Side-chain changes in a minibinder against a Listeria PhnB-like protein

The target, a PhnB-like domain-containing protein from Listeria: MIQATVPYFTFDGEATEALDFYKKVFQAEITQMRYFHELEGFSGDKKQGKRILHARLTKDEKDLFYFSDTLEGETDAGNRLALAVNFSSEADFVHAFVLLSKTGTVEIPIQNTFWGAKYAKVIDHYSIDWHLNLENESTTKV

The starting binder, 70 residues long: QTAEAVILEYTQRYGKKFSDEIFDKMVVAIMDIYGDMMKKSKNGVVDVDEFKARVDEVMVILEEEERRNQ

Folding the sequences together gives this model.
Amino acid sequence: MIQATVPYFTFDGEATEALDFYKKVFQAEITQMRYFHELEGFSGDKKQGKRILHARLTKDEKDLFYFSDTLEGETDAGNRLALAVNFSSEADFVHAFVLLSKTGTVEIPIQNTFWGAKYAKVIDHYSIDWHLNLENESTTKV
Amino acid sequence: QTAEAVILEYTQRYGKKFSDEIFDKMVVAIMDIYGDMMKKSKNGVVDVDEFKARVDEVMVILEEEERRNQ
Repeated sequence: MIQATVPYFTFDGEATEALDFYKKVFQAEITQMRYFHELEGFSGDKKQGKRILHARLTKDEKDLFYFSDTLEGETDAGNRLALAVNFSSEADFVHAFVLLSKTGTVEIPIQNTFWGAKYAKVIDHYSIDWHLNLENESTTKV
Repeated sequence: QTAEAVILEYTQRYGKKFSDEIFDKMVVAIMDIYGDMMKKSKNGVVDVDEFKARVDEVMVILEEEERRNQ
């Protein structure tokens, strides 16, 4: 049995700023943050040393996302993978949508599904593709 | 036009105009108004004209606060 999968974001030096952004979007906590300069024997320059080796965002005792930077080289989000986030709170759903849409591109604005749930699709300014879902307490089988 | 469309319009309009502090206050106010109206709705449909009117009253205050802070 697979116990969990955790999306692992890799940036080209943007991870610290991305962590702060997603912390606000998802109202989460940074539960681990390690820099490359903390590695014994690290030999890169000061700028590389301040890059993120590994960091985690956690909400309600669950890991949401992991983060790292490369030491060199660009990273590319691509278009084959998107992240689905299921909200149980309408307030949390609309809050995340607002913050993602402030600087992102809204592909599908908040709309109702045919069974009474809500859905939106936003590509944020880090080019991450988000499917935001809010399911109502009452679900209707199709 | 839906209330959610008004939220998006204001988010993108004021996201570039407001400081982060004032933008965050706008988000709190919009979410409070939206939540209150959604709770009081019979079918989960918010009256968009009433929603926009209530939000615009807050926007007047926030625009004045932004001006004072700058």

The site centres on a target helix that carries E90 and A91 at one end, nonpolar V94, F97 and V98 along its middle, and K102 at the other end. Beside it lie the target's strand residues V106 and K118 and loop residue I110. The binder meets this surface with helices 1 and 2.

All structures and binding outcomes here are computed predictions, not measurements. Each trial makes one mutation in the template, meaning the best design so far, and is judged against it.

1. Q: L8->F replaces a leucine in binder helix 1 that rests on target F97 and V106. Does it give better predicted affinity than the template has? A: No, predicted affinity is poorer, and L8 stays. The variant cannot be placed on the target with confidence, so its contacts are unknown. A rigid ring may be too bulky for the space leucine fills.

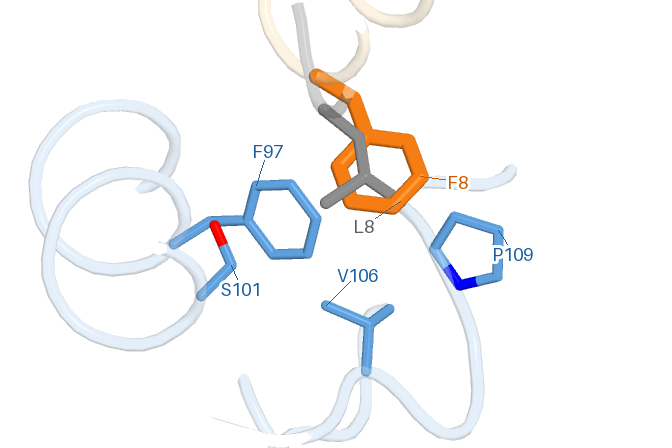
Binder L8->F, with the old side chain gray, the new one orange, and target F97, S101, V106 and P109 blue. The close-ups each come from a single predicted structure, whose polar contacts are dashed; the description keeps to bonds found in a majority of the models.

2. Q: D20->S changes an aspartate in binder helix 2 that forms a salt bridge with target K102. Which word fits the variant's predicted binding, stronger or weaker? A: Weaker, so the template keeps D20. No reliable bound structure emerges. Serine is short and uncharged, and losing the attraction to the lysine is the likely cost.

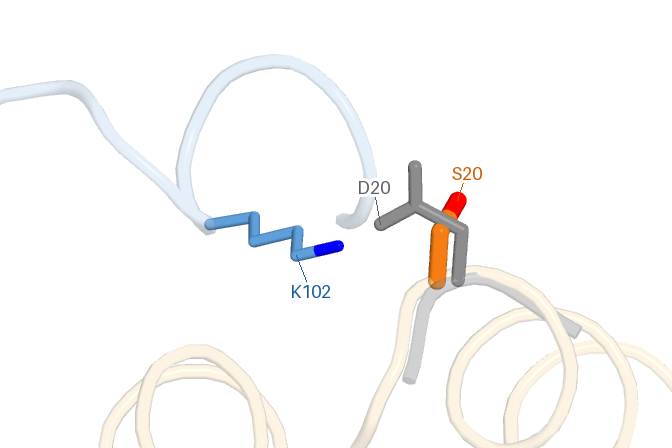
Binder D20->S beside target K102.

3. Q: V48->A trims a valine in binder helix 3 that has no consistent contact with the target. Should we expect it to leave binding intact, or change it? A: Change it, for the better, according to the prediction, and A48 joins the template. The alanine makes no lasting contact either, so the contacts do not explain the gain. An effect on how the binder's own helices settle is possible.

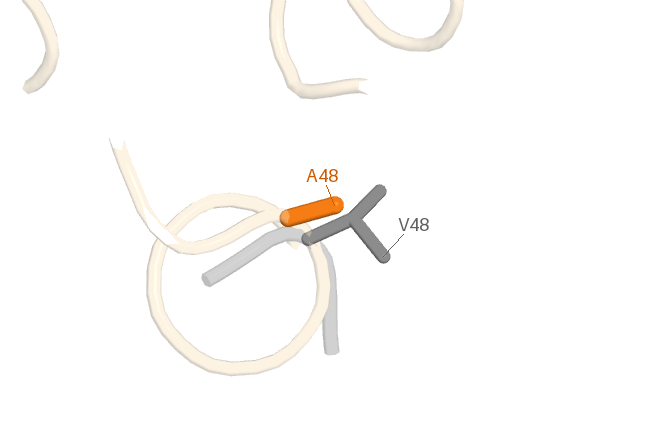
Binder V48->A, with no target residue close enough to draw.

4. Q: F23->Q replaces a ring in binder helix 2 that lies against target V98 and K102. What would you expect of this variant? A: Expect much weaker binding; F23 is retained. The modelled complex is too uncertain to read. A polar amide is probably a poor substitute for a broad nonpolar face over a valine and the hydrocarbon stem of a lysine.

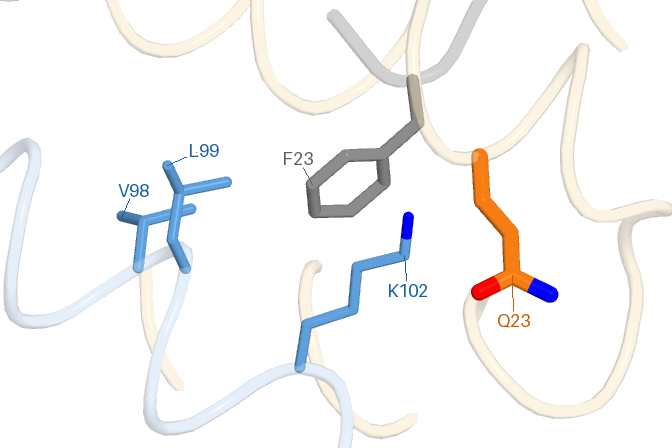
Binder F23->Q with target V98, L99 and K102.

5. Q: Y34->E removes a tyrosine in binder helix 2 that hydrogen-bonds to target E90 and K118 and leans on E90 and V94. Is the predicted effect on affinity enhancing, neutral or detrimental? A: Strongly detrimental, and the template stands. No dependable placement is found. Glutamate gives up the ring's packing surface, which plausibly accounts for the loss, and it may also be repelled by E90.

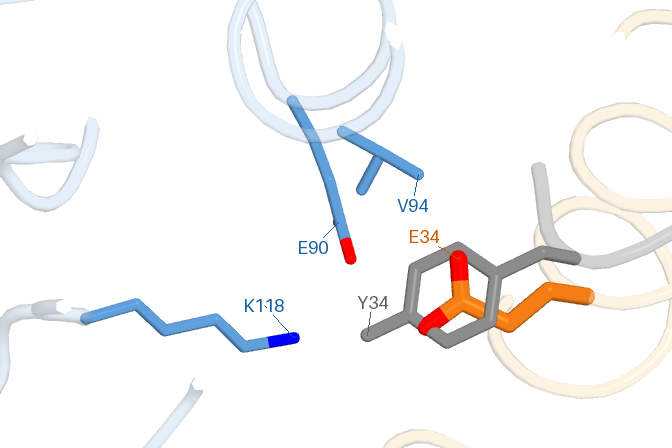
Binder Y34->E with target E90, V94 and K118.

6. Q: Y10->F takes the hydroxyl from a tyrosine in binder helix 1 that makes no regular target contact. Does predicted affinity improve on the template's? A: No, it is predicted to be far poorer, so Y10 stays. Phenylalanine likewise has no regular target contact, leaving the loss unexplained. The hydroxyl might support the binder's own fold, but that is conjecture.

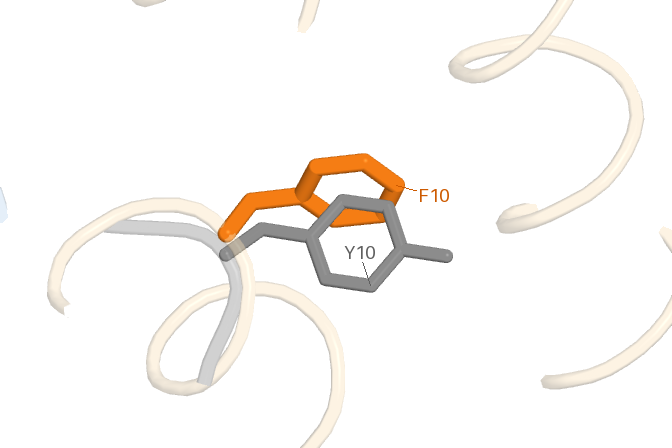
Binder Y10->F, with no target residue near enough to show.

7. Q: V27->A shortens a valine in binder helix 2 that sits against target V98. Is predicted binding stronger or weaker? A: Much stronger, and A27 is carried forward. Alanine touches both V98 and L99 of the target. Elsewhere, binder I7 reaches target F97, binder F23 reaches target L99, and binder D24 forms a salt bridge with target K24. Binder T11 and M31 lose their respective contacts with target K102 and V94. Such widespread change suggests that the branched valine props the helices apart and that alanine lets the binder seat better.

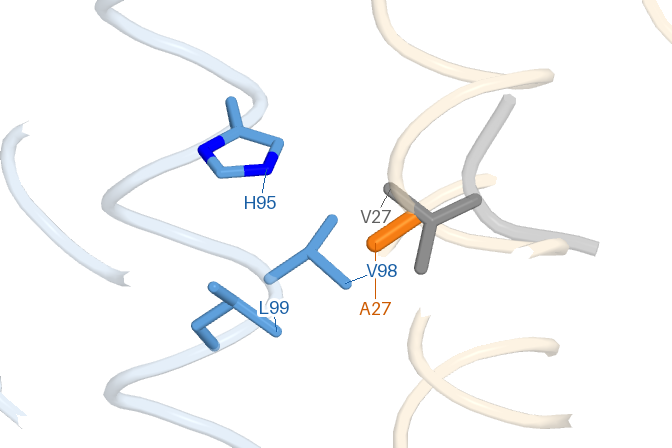
Binder V27->A facing target H95, V98 and L99.

8. Q: F23->S removes the binder ring that now covers target V98, L99 and K102. Should we expect binding to hold or to change? A: Expect a large change for the worse; the template keeps F23. Serine touches and hydrogen-bonds to K102 but reaches neither V98 nor L99. Binder T11 gains contact with target K102, and binder I30 with target V98. As with glutamine, a polar group apparently cannot make up for the lost nonpolar cover.

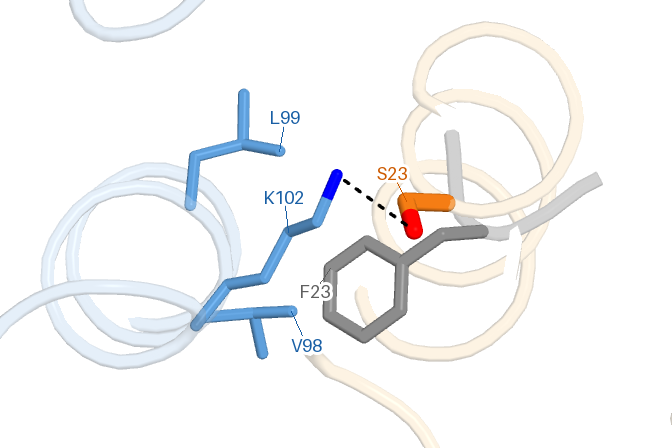
Binder F23->S with target V98, L99 and K102.

9. Q: Y34->K puts a positive charge where the binder's tyrosine lies on target E90 and V94. What would you expect against the target? A: Expect far weaker binding, so Y34 remains. Lysine could in principle pair with E90, but no trustworthy complex is obtained. Since both charges fare badly here, the missing aromatic ring is the likelier common cause.

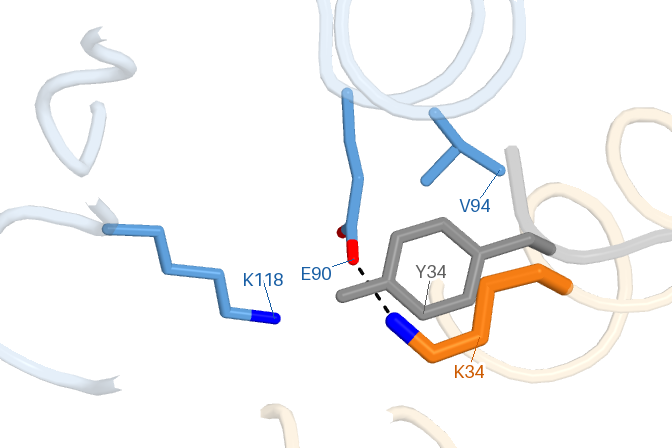
Binder Y34->K with target E90, V94 and K118.

10. Q: G35->A adds a methyl group in binder helix 2, where glycine only grazes target A91. How would you classify the predicted effect on affinity: enhancing, neutral or detrimental? A: Neutral, and the template is unchanged. Alanine settles against A91, while binder A27 loses touch with target L99. The gain and the loss may offset each other, or both may matter little.

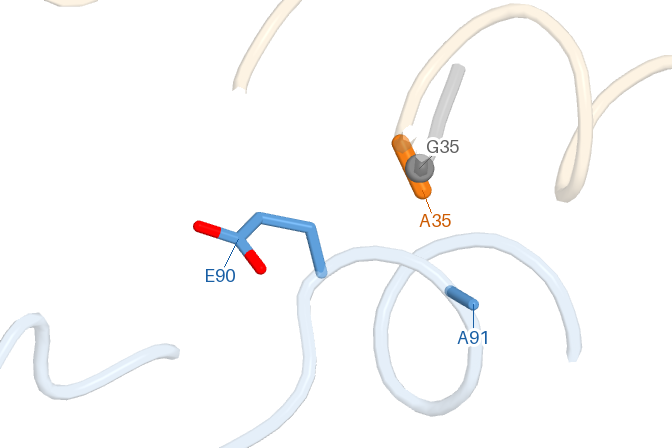
Binder G35->A near target E90 and A91.

11. Q: E4->L replaces a glutamate in binder helix 1 that lies on target I110 and forms a salt bridge with target K118. Does it give better predicted affinity than the template? A: No, predicted affinity is far poorer, and E4 is kept. The variant's position on the target is uncertain. Leucine might suit I110, but it cannot pair with K118, which probably matters more.

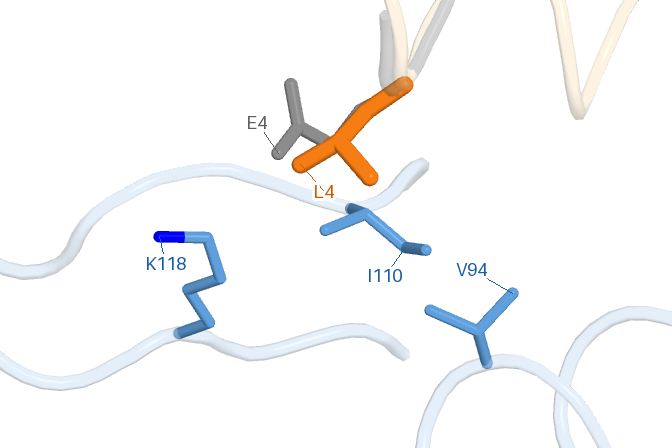
Binder E4->L with target V94, I110 and K118.

12. Q: E4->I puts a beta-branched side chain in place of that same binder glutamate, the partner of target I110 and K118. Which describes the predicted binding, stronger or weaker? A: Much weaker, and E4 again stays. There is no reliable complex to inspect. The similar results for two nonpolar shapes suggest that the charge is what this position needs.

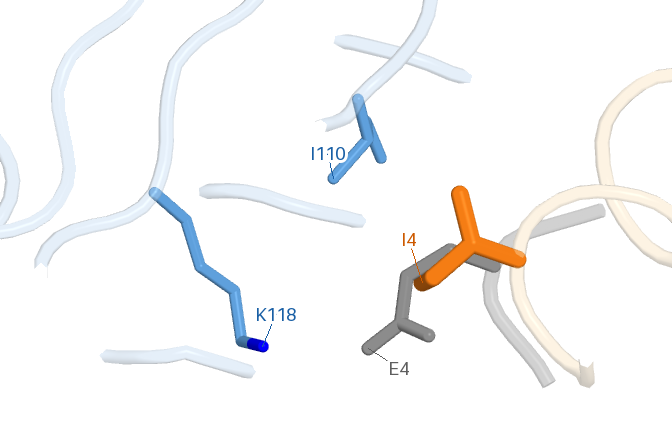
Binder E4->I with target I110 and K118.

13. Q: M31->A cuts back a methionine in binder helix 2 that contacts target A91 and H95. Should we expect binding to be left intact, or changed? A: Changed for the better, in the prediction, and A31 enters the template. Alanine keeps both contacts and adds target V94. One helical turn from binder A27, a small side chain again seems to let the helices fit closely.

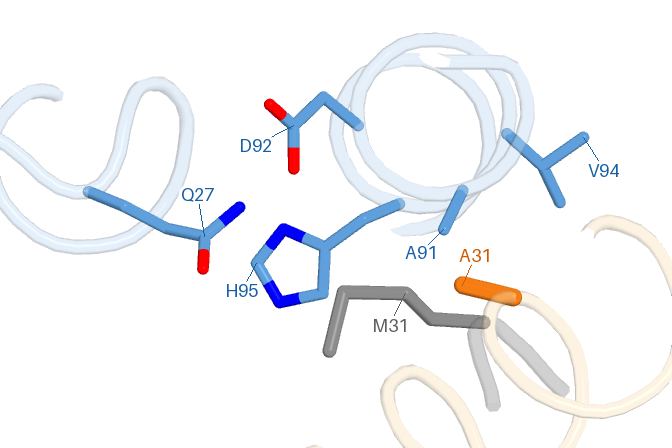
Binder M31->A with target Q27, A91, D92, V94 and H95.

14. Q: G35->R introduces a long, positive side chain where the binder's glycine just brushes target E90 and A91. What would you expect to happen? A: Expect roughly unchanged binding; G35 remains. Arginine lies against both residues, though no salt bridge with E90 appears. Taken with the alanine result, this suggests a position at the rim, where added contact is worth little.

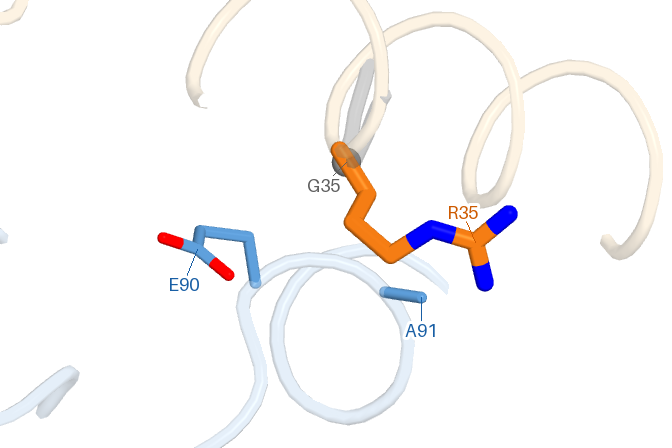
Binder G35->R near target E90 and A91.

15. Q: I30->V shortens an isoleucine in binder helix 2 that makes glancing contact with target V94 and V98. Is its modelled effect on affinity enhancing, neutral or detrimental? A: Neutral, so I30 stays. Valine retains only a light touch on V94. The carbon removed probably contributes little to the interface.

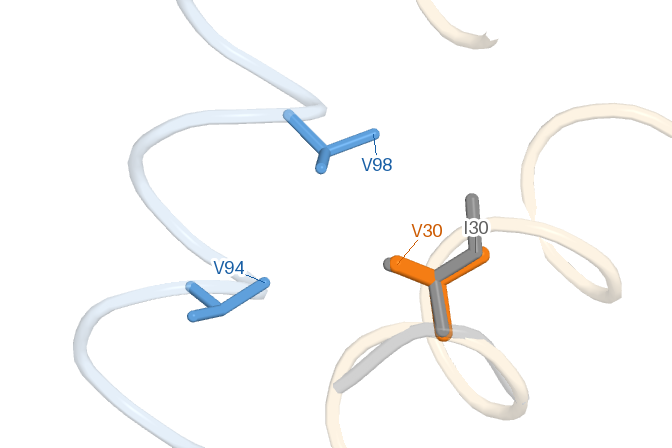
Binder I30->V near target V94 and V98.

16. Q: T11->Q lengthens a polar residue in binder helix 1 that rests on target V98 and S101. Does predicted affinity exceed the template's? A: No, it is predicted to be about equal, and T11 is retained. Glutamine keeps S101 and exchanges V98 for target K102, while binder L8 loses contact with target V106. The contacts appear to shift without net benefit.

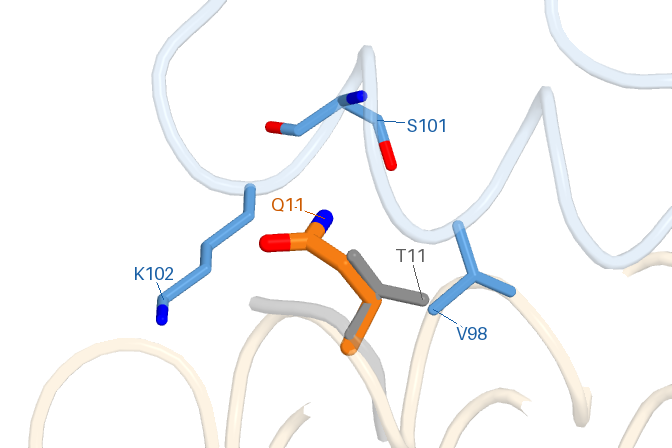
Binder T11->Q with target V98, S101 and K102.

17. Q: V46->I enlarges a valine in a binder loop that has no persistent target contact. Is predicted binding stronger or weaker? A: Neither; it is about equal, and the template keeps V46. Isoleucine also makes no persistent contact, so this conservative mutation probably leaves the interface undisturbed.

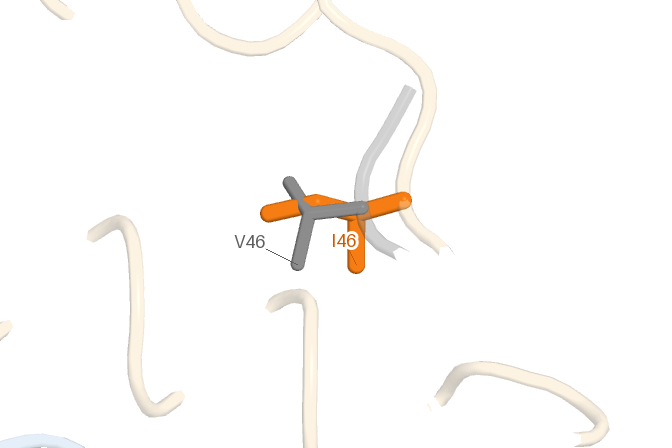
Binder V46->I, with no target residue within drawing distance.

The best design of the series carries V27->A + M31->A + V48->A. It is predicted to bind far better than the starting binder, and its interface is modelled with confidence.

Its sequence: QTAEAVILEYTQRYGKKFSDEIFDKMAVAIADIYGDMMKKSKNGVVDADEFKARVDEVMVILEEEERRNQ

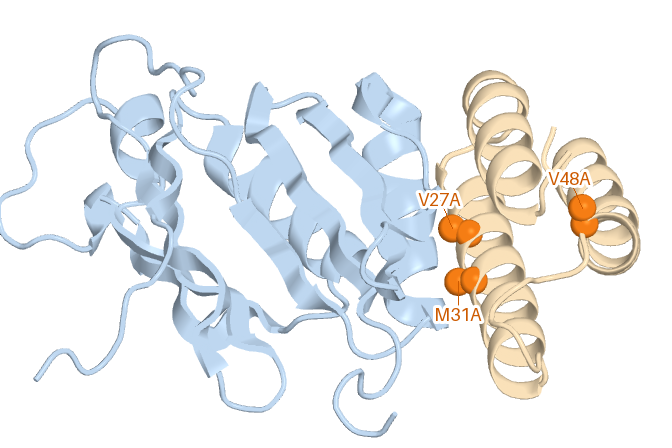
The whole final complex, with the target pale blue, the binder pale orange, and the side chains that differ from the start as orange spheres.

What does this target want from a binder? The predictions favor small nonpolar side chains where binder helix 2 meets the target helix: alanine at 27, against target V98 and L99, and alanine at 31, against target A91, V94 and H95. On either side they favor aromatic rings, with binder F23 over target V98, L99 and K102, and binder Y34 over target E90 and V94.

They also favor acidic residues opposite the target's lysines, pairing binder E4 with K118 and binder D20 with K102. At binder position 8, beside target V106, leucine is preferred to phenylalanine. Binder I7, D24 and M38 also contact the target in the final model, but no trial tests them. Away from the interface, the predictions favor the binder's Y10 and A48, for reasons the contacts do not reveal.

The changes tried at binder positions 11, 30, 35 and 46 make little predicted difference. What the predictions advise against is replacing the rings at 23 and 34 with polar or charged side chains, removing the charge at 4 or 20, and crowding the centre with valine at 27 or methionine at 31.